# Designing a nanobody against an ArsR family regulator

The target was an ArsR family transcription regulator from Bacillales.

Target sequence: MQDIFKAMADPTRREIISILIQQDLTVKEINKRINIPDSTLSHHLEILYRSGLVSKRRSGTFILYSASLSVLEEFIAFISLKFTKT

Starting nanobody, numbered sequentially along the chain: QVQLVESGGGLVQAGGSLRLSCAASGSAVSENSFGWYRQAPGKQRELVAAILKLGNLDYADSVKGRFTISRDNAKNTVYLQMNSLKPGDTAVYYCNLVSVRPLIVSEYWGQGTQVTVSS

Co-folded model of the target and the binder:
């Protein structure tokens, strides 16, 4: 859970998640929306990947990133249980 | 129709143990996240223990090392094993189910079970 919170603490990473919830995208397609240096985007994607908030798969010759709905749902459930029932 | 039925409460001496059960119907415990809460008279309801859909656990500091939340998918039941009970654990204990799909939160509560710890 701590790694998920750390990954969510950055506004660029939150924007990447928002984009990927709507559609699976390649790195190039993500950067058309975010428009940051490639090395910076690769760093953000690695943090998101290691936290489990995004996953990746091979599709032909390229890699598609997707938001992990199950990990997002876990995060939302934790917030609900911890902070909204008292 | 999701329903939760708590059981296993009662009167126990300090240092004793109880196991609370939360029997679910209308939804699988493997597909949901659960919390055990307690409320003593005149106090706010507090989260005691949580088990998330993917298996992550959370405990209140006051019960760490003494209480264990678990689930049995075959019996569709969530448990709270309470060991080394103290008079301060006296409360009504509630089970809560949280369903997040597809990012919409739904919640369901049981009726509660009384736990009374005598000194």
């Amino acid at each position: 859970m701590q790694d998920i919170f750390k990954a969510m603490a950055d506004p660029t990473r939150r924007e990447i998640i928002s984009i990927l919830i709507q559609q699976d995208l390649t790195v190039k397609e993500i950067n058309k929306r975010i428009n940051i240096p490639d090395s910076t985007l690769s760093h953000h994607l690695e943090i998101l990947y290691r936290s489990g908030l995004v996953s990746k798969r091979r599709s032909g010759t390229f890699i598609l990133y997707s938001a992990s709905l199950s990990v997002l749902e876990e995060f939302i459930a934790f917030i609900s249980l911890k902070f909204t029932k008292t | 129709q999701v329903q939760l039925v708590e059981s296993g409460g009662g009167l126990v001496q300090a240092g004793g143990s109880l196991r609370l059960s939360c029997a679910a119907s209308g939804s699988a415990v493997s597909e949901n996240s659960f919390g055990w809460y307690r409320q003593a008279p005149g106090k706010q309801r507090e989260l005691v223990a949580a088990i998330l859909k993917l298996g992550n656990l959370d405990y209140a500091d006051s019960v760490k090392g003494r209480f264990t939340i678990s689930r049995d998918n075959a019996k569709n039941t969530v448990y709270l094993q309470m060991n080394s009970l103290k008079p301060g654990d006296t409360a009504v204990y509630y089970c809560n189910l949280v369903s997040v799909r597809p990012l919409i939160v739904s919640e369901y509560w049981g009726q509660g079970t009384q736990v009374t710890v005598s000194s």

All structures and effects on binding described here were computed predictions, not measurements.

## CDR2 at target Glu74 and CDR3 at target Lys85

Round 1 changed the binder's Lys53 to Arg, Ser106 to Glu and Glu107 to Lys. In the CDR2 loop, the backbone of Lys53 hydrogen-bonded to target Glu74. In CDR3, Ser106 had no steady partner, while Glu107 lay against target Lys85 and formed a salt bridge with it.

The variant ranked lower than the starting design and could not be placed on the target with confidence. Putting a positive charge opposite Lys85 was a likely cause, though the three substitutions were not separated here.

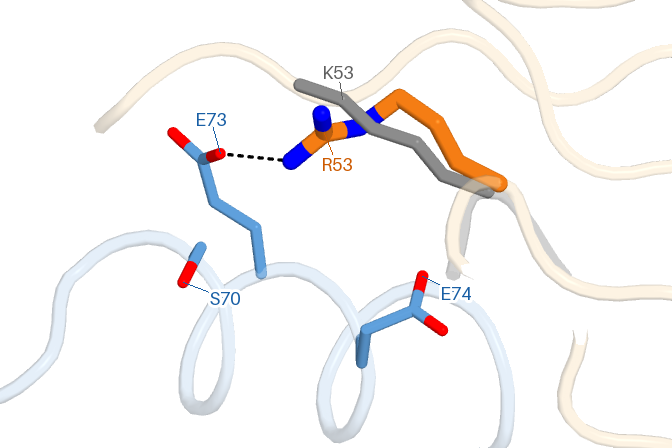
Binder Lys53 to Arg, with the old side chain in gray, the new one in orange, and target Ser70, Glu73 and Glu74 in blue. Dashes in these pictures mark polar contacts in a single prediction; the text counts only contacts that most of the models share.

Round 2 paired Phe34 to Leu in CDR1 with Leu54 to Tyr in CDR2. Phe34 only grazed target Leu81, whereas Leu54 rested on target Ser70 and Glu74 and hydrogen-bonded to the latter through its backbone.

Computed binding went down, and no reliable arrangement of the complex emerged. Tyrosine may have been too bulky for the site, or losing Phe34 may have disturbed the nanobody itself. Neither substitution was kept.

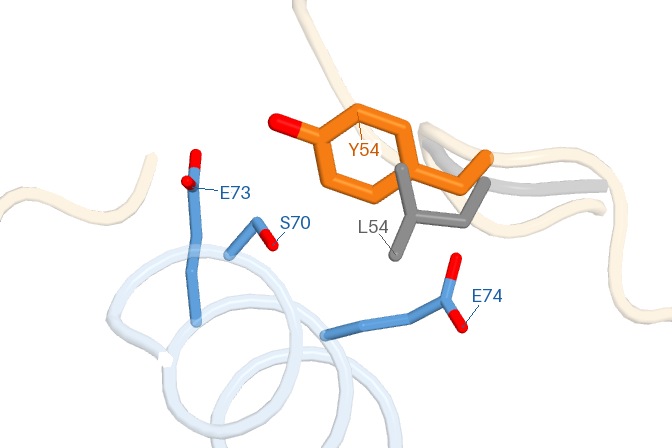
Binder Leu54 to Tyr, beside target Ser70, Glu73 and Glu74.

Round 3 made a single substitution, Glu107 to Arg, at the binder's salt bridge with target Lys85.

The predicted effect was negative, leaving the starting design as the running best. The binding geometry was uncertain, but the charges suggested an explanation: arginine would replace an attraction to the lysine with a repulsion, as Lys107 would have done in round 1.

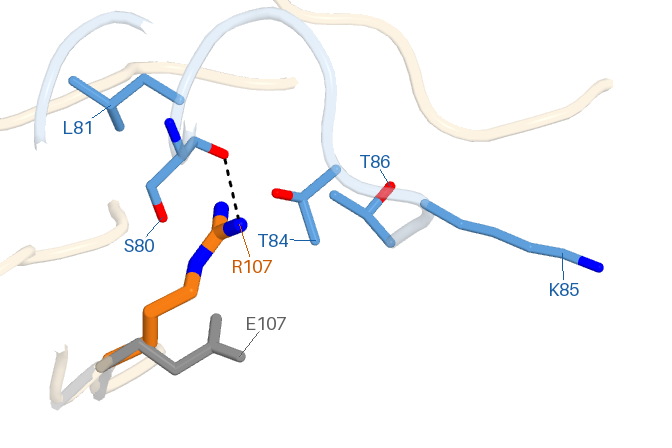
Binder Glu107 to Arg, with target Ser80, Leu81, Thr84, Lys85 and Thr86.

## Along the target helix, from Leu69 to Leu81

Round 4 shortened Leu52 to Val in CDR2. The leucine sat against target Glu74, Ala77 and Phe78.

This was predicted to be neutral and was not adopted. Valine still reached Glu74 and Phe78, but not Ala77. Nearby, binder Ala50 gained contact with target Leu81, while binder Asn56 lost its hydrogen bond to Glu74. The gains and losses may have roughly cancelled.

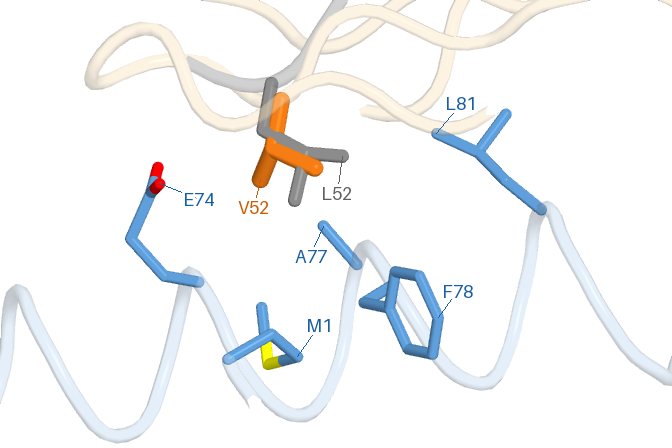
Binder Leu52 to Val, among target Met1, Glu74, Ala77, Phe78 and Leu81.

Round 5 combined Lys53 to Arg in CDR2 with Leu103 to Phe in CDR3. Lys53 offered its backbone hydrogen bond to target Glu74, and Leu103 merely brushed target Leu69, Leu72, Glu73 and Ile76.

Predicted affinity rose, and this variant became the running best. Arg53 kept the backbone bond and added a salt bridge to Glu73, while Phe103 settled against Leu69, Leu72 and Ile76. A larger nonpolar ring plausibly suited this hydrophobic patch, just as arginine suited the acidic one, but the round did not show how much each contributed.

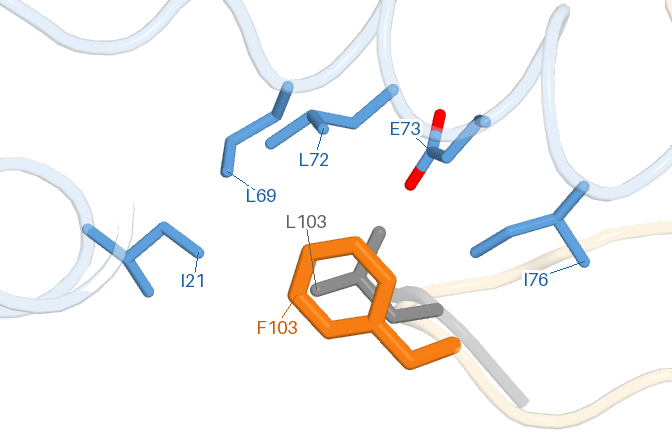
Binder Leu103 to Phe, with target Ile21, Leu69, Leu72, Glu73 and Ile76.

Round 6 changed the binder's Leu54 to Tyr, Val100 to Lys and Glu107 to Trp. On the target, Leu54 contacted Ser70 and Glu74, Val100 nestled against Glu73, Ile76 and Ala77, and Glu107 paired with Lys85.

The combination ranked far lower than the running best and was discarded. It gave no dependable model of the complex. Removing a salt bridge, putting a charge on a partly nonpolar site and enlarging residue 54 could each have played a part.

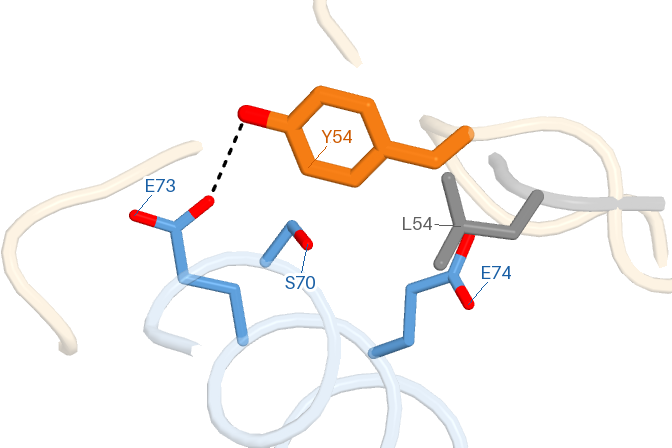
Binder Leu54 to Tyr, shown with target Ser70, Glu73 and Glu74.

Round 7 introduced Gly35 to Ile in CDR1 and Arg101 to Glu in CDR3. Both original residues made only glancing contact, Gly35 with target Leu81 and Arg101 with target Glu73.

Computed binding went down sharply, so the pair was dropped. With no trustworthy placement of the binder, the reasons remained speculative. Isoleucine may have needed more room than glycine had left, and the new glutamate may have been repelled by Glu73.

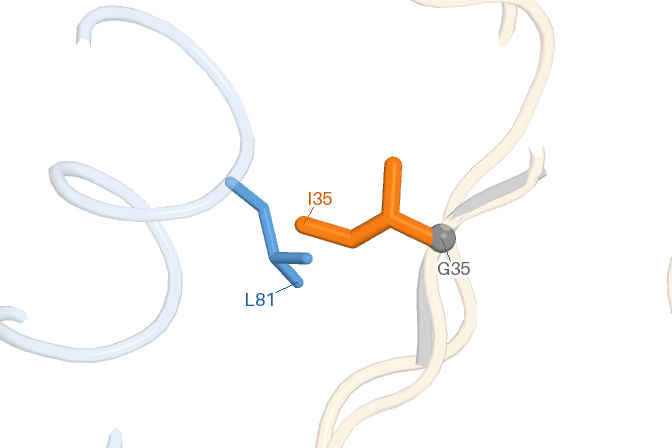
Binder Gly35 to Ile near target Leu81, with the variant laid onto the earlier design's pose.

## The charged partners, target Glu73 and Lys85

Round 8 reverted the binder's Arg53 to Lys, leaving Phe103 in place. The arginine had a salt bridge to target Glu73 and a hydrogen bond from its own backbone to target Glu74.

The reversion was predicted to be deleterious, and arginine stayed. Lysine also bridged to Glu73, but the backbone bond disappeared, and binder Asn56 gained packing against Glu74. Arginine therefore helped in this background for some reason beyond its charge, perhaps by allowing the loop to make both interactions at once.

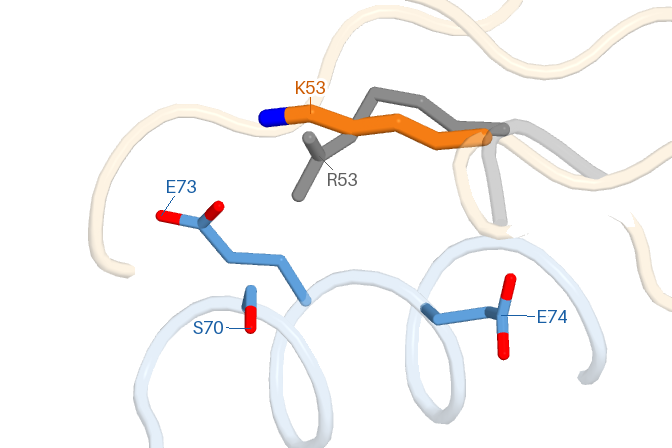
Binder Arg53 to Lys, beside target Ser70, Glu73 and Glu74.

Round 9 changed Ala28 to Ser in CDR1, along with Arg101 to His and Glu107 to Asp in CDR3. Ala28 had no lasting contact with the target, Arg101 skimmed target Glu73, and Glu107 held the salt bridge to target Lys85.

The design ranked higher, and all three substitutions entered the running best. Asp107 preserved both the packing and the salt bridge with a shorter side chain, while neither Ser28 nor His101 steadily touched the target. These contacts did not explain the gain, but they suggested that either acidic residue could serve at position 107.

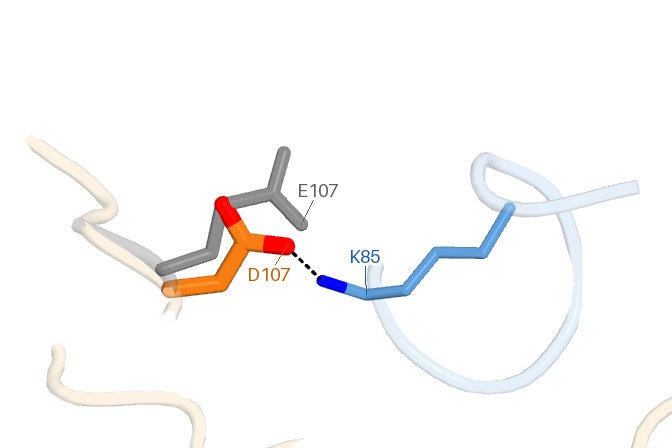
Binder Glu107 to Asp, with target Lys85.

Round 10 took the binder's Arg53 to Gly and Asp107 to Trp. The old side chains formed salt bridges with target Glu73 and Lys85, respectively.

Predicted affinity fell steeply, and the running best was unchanged. Gly53 hardly reached target Glu74, and Trp107 leaned on target Ser80. Some new packing appeared elsewhere, but framework residues Tyr37 and Arg45 lost their contacts with Lys85, and binder Leu52 lost target Ala77. The new contacts apparently could not replace both salt bridges and the interactions around them.

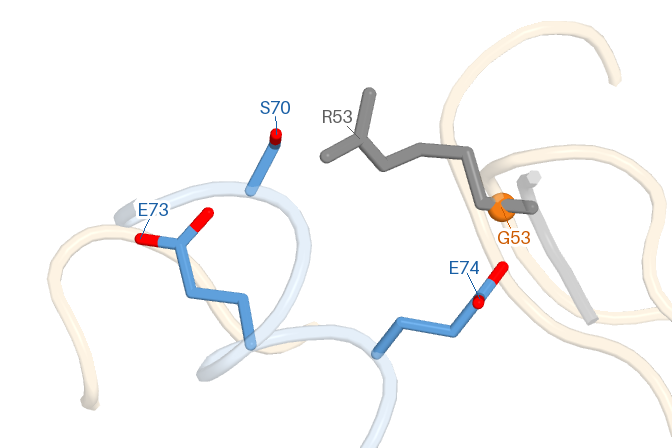
Binder Arg53 to Gly, near target Ser70, Glu73 and Glu74.

## The CDR2 leucines and neighboring CDR1

Round 11 tried Gly35 to Ala and Leu54 to Val in the binder. Gly35 lay at the edge of target Leu81. Leu54 by now covered target Ser70, Val71 and Glu74, and still made its backbone bond to Glu74.

The predicted effect was negative, and neither was retained. Ala35 did pack against Leu81, but Val54 kept only the interactions with Glu74, and binder Asn56 lost both its contact with target Met1 and its hydrogen bond to Glu74. Valine's shorter reach was a plausible cause, although alanine could also have shifted the fit.

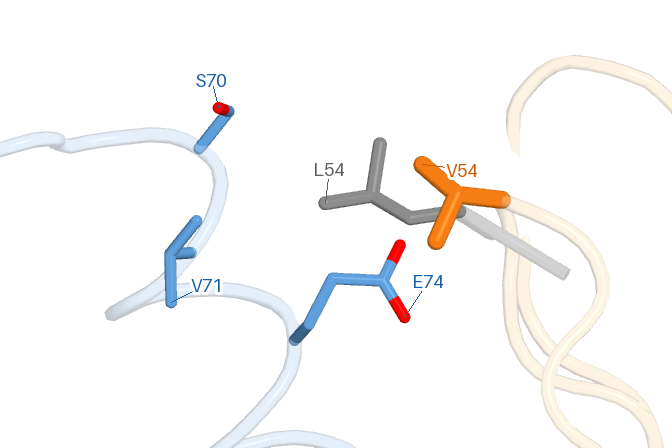
Binder Leu54 to Val, with target Ser70, Val71 and Glu74.

Round 12 changed only the binder's Leu52 to Asn. In the running best, this leucine touched target Met1, Glu74, Ala77 and Phe78.

The substitution was predicted to be strongly deleterious and was rejected. No convincing bound structure was found. Asparagine is close to leucine in size but polar, and since the smaller valine had been neutral in round 4, hydrophobic character seemed to matter more here than exact size.

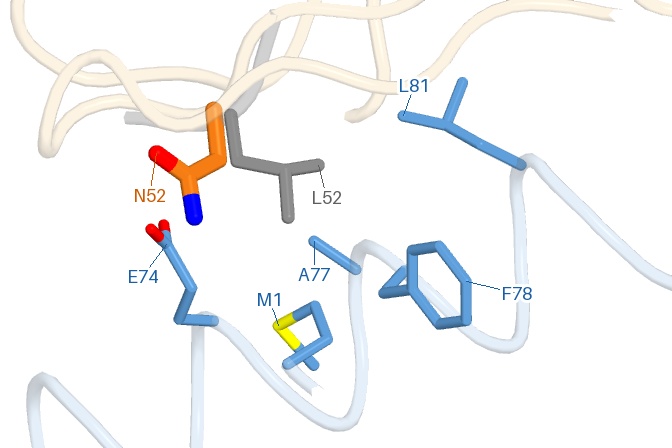
Binder Leu52 to Asn, with the variant laid onto the earlier design's pose among target Met1, Glu74, Ala77, Phe78 and Leu81.

Round 13 spanned all three binder loops with Phe34 to Asn, Leu54 to Phe and Val100 to Asn. On the target, Phe34 lightly touched Leu81, Leu54 lay across Ser70, Val71 and Glu74, and Val100 met Glu73, Ile76 and Ala77.

This variant ranked far lower and was set aside, its position on the target unresolved. Making two nonpolar residues polar may have undermined packing. Every variant with an aromatic residue at 54 had also ranked lower, though always alongside other substitutions.

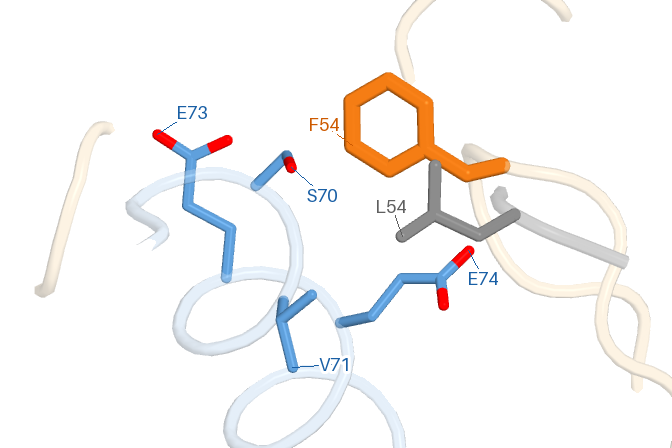
Binder Leu54 to Phe, beside target Ser70, Val71, Glu73 and Glu74.

## The target's tail and the acidic pair Glu73 and Glu74

Round 14 changed Asn96 to Arg at the base of CDR3. The asparagine rested against target Lys85 and hydrogen-bonded to it.

Computed binding went down, so Asn96 remained. Arginine reached instead to target Thr84 and the backbone of target Ser80, and binder Trp109 picked up target Thr86. As in round 10, binder Tyr37 and Arg45 let go of Lys85, and binder Leu52 lost target Ala77. A long, positive side chain probably displaced the lysine from its partners.

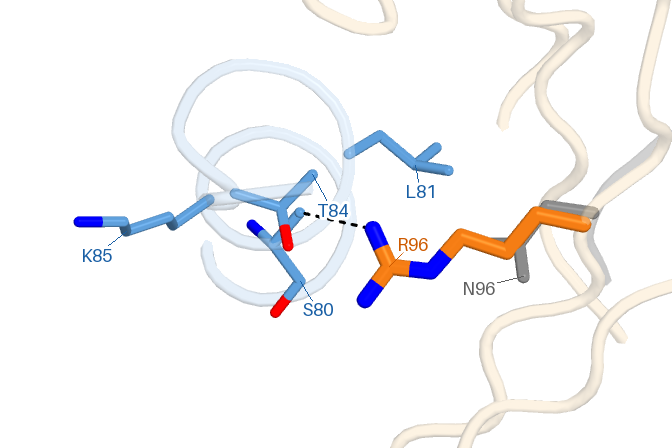
Binder Asn96 to Arg, with target Ser80, Leu81, Thr84 and Lys85.

Round 15 changed Pro102 to Arg in CDR3, where the proline made only faint contact with target Glu73.

The substitution was predicted to be beneficial and joined the running best. Arg102 hydrogen-bonded to Glu73 through its backbone, while binder Arg53 gave up its salt bridge to that residue. Proline lacks a backbone amide hydrogen, so the gain may have owed as much to removing proline as to adding arginine.

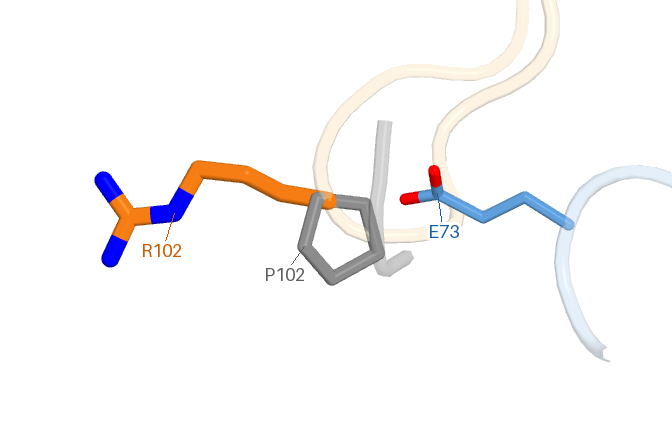
Binder Pro102 to Arg, next to target Glu73.

Round 16 combined Ser33 to Leu and Gly35 to Arg in CDR1 with Asn56 to Leu in CDR2. Ser33 skirted target Glu74, Ala77 and Leu81, and Gly35 grazed that same leucine. Asn56 touched target Met1 and hydrogen-bonded to Glu74.

Predicted affinity fell by a wide margin, and none of the three was carried forward. The complex could not be modelled reliably. The larger CDR1 side chains may have crowded the helix, and leucine could not have supplied the side-chain hydrogen bond of Asn56.

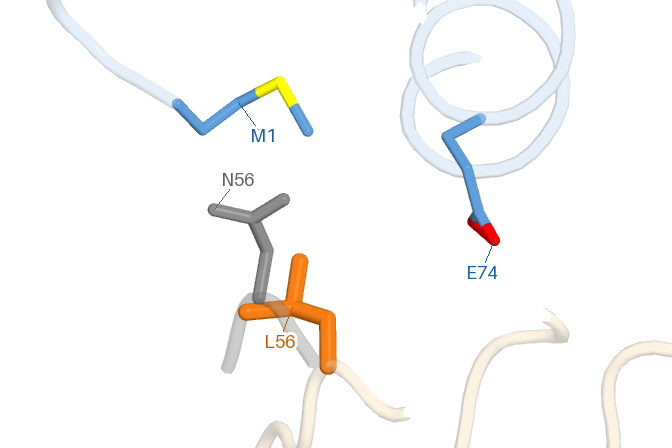
Binder Asn56 to Leu, with target Met1 and Glu74.

## The interface as a whole

The best design overall came from round 15 and carried Ala28 to Ser, Lys53 to Arg, Arg101 to His, Pro102 to Arg, Leu103 to Phe and Glu107 to Asp. It ranked far higher than the starting design, and its interface was predicted with moderate confidence.

Final sequence: QVQLVESGGGLVQAGGSLRLSCAASGSSVSENSFGWYRQAPGKQRELVAAILRLGNLDYADSVKGRFTISRDNAKNTVYLQMNSLKPGDTAVYYCNLVSVHRFIVSDYWGQGTQVTVSS

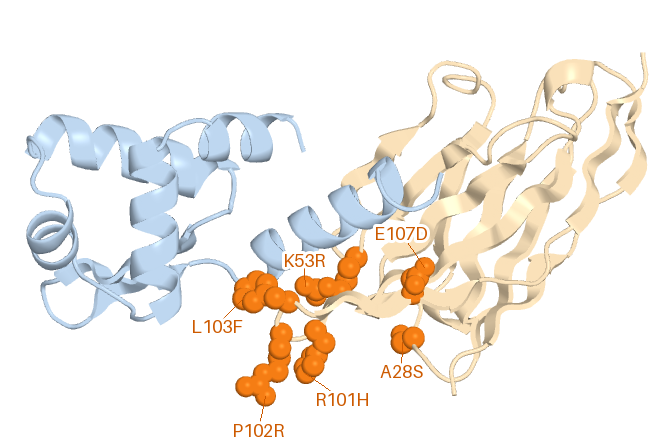
The whole final complex, with the target in pale blue, the binder in pale orange and the side chains that differ from the start as orange spheres.

Along the target helix, the predictions favored nonpolar binder side chains: leucine or valine at 52 against target Phe78, leucine at 54 by target Ser70 and Val71, and Val98, Val100 and Phe103 over the stretch holding target Ile76, Ala77 and Leu81. Of these, only position 52 was tested alone. The target's acidic Glu73 and Glu74 were best met by hydrogen-bond donors, namely binder Asn56 and the backbone at 53, 54 and 102, with arginine preferred over lysine at 53 and over proline at 102.

Around target Lys85, the predictions favored an acidic residue at binder position 107 and the small, polar Asn96, supported by framework Tyr37, Arg45 and Trp109. Binder Leu47 and Asp58, which were never varied, held target Lys82. The clearest things to avoid were a positive charge at 96 or 107 and a polar residue such as asparagine at 52. Bulky residues at 35 and aromatic rings at 54 also looked unfavorable, though that evidence came only from combined substitutions.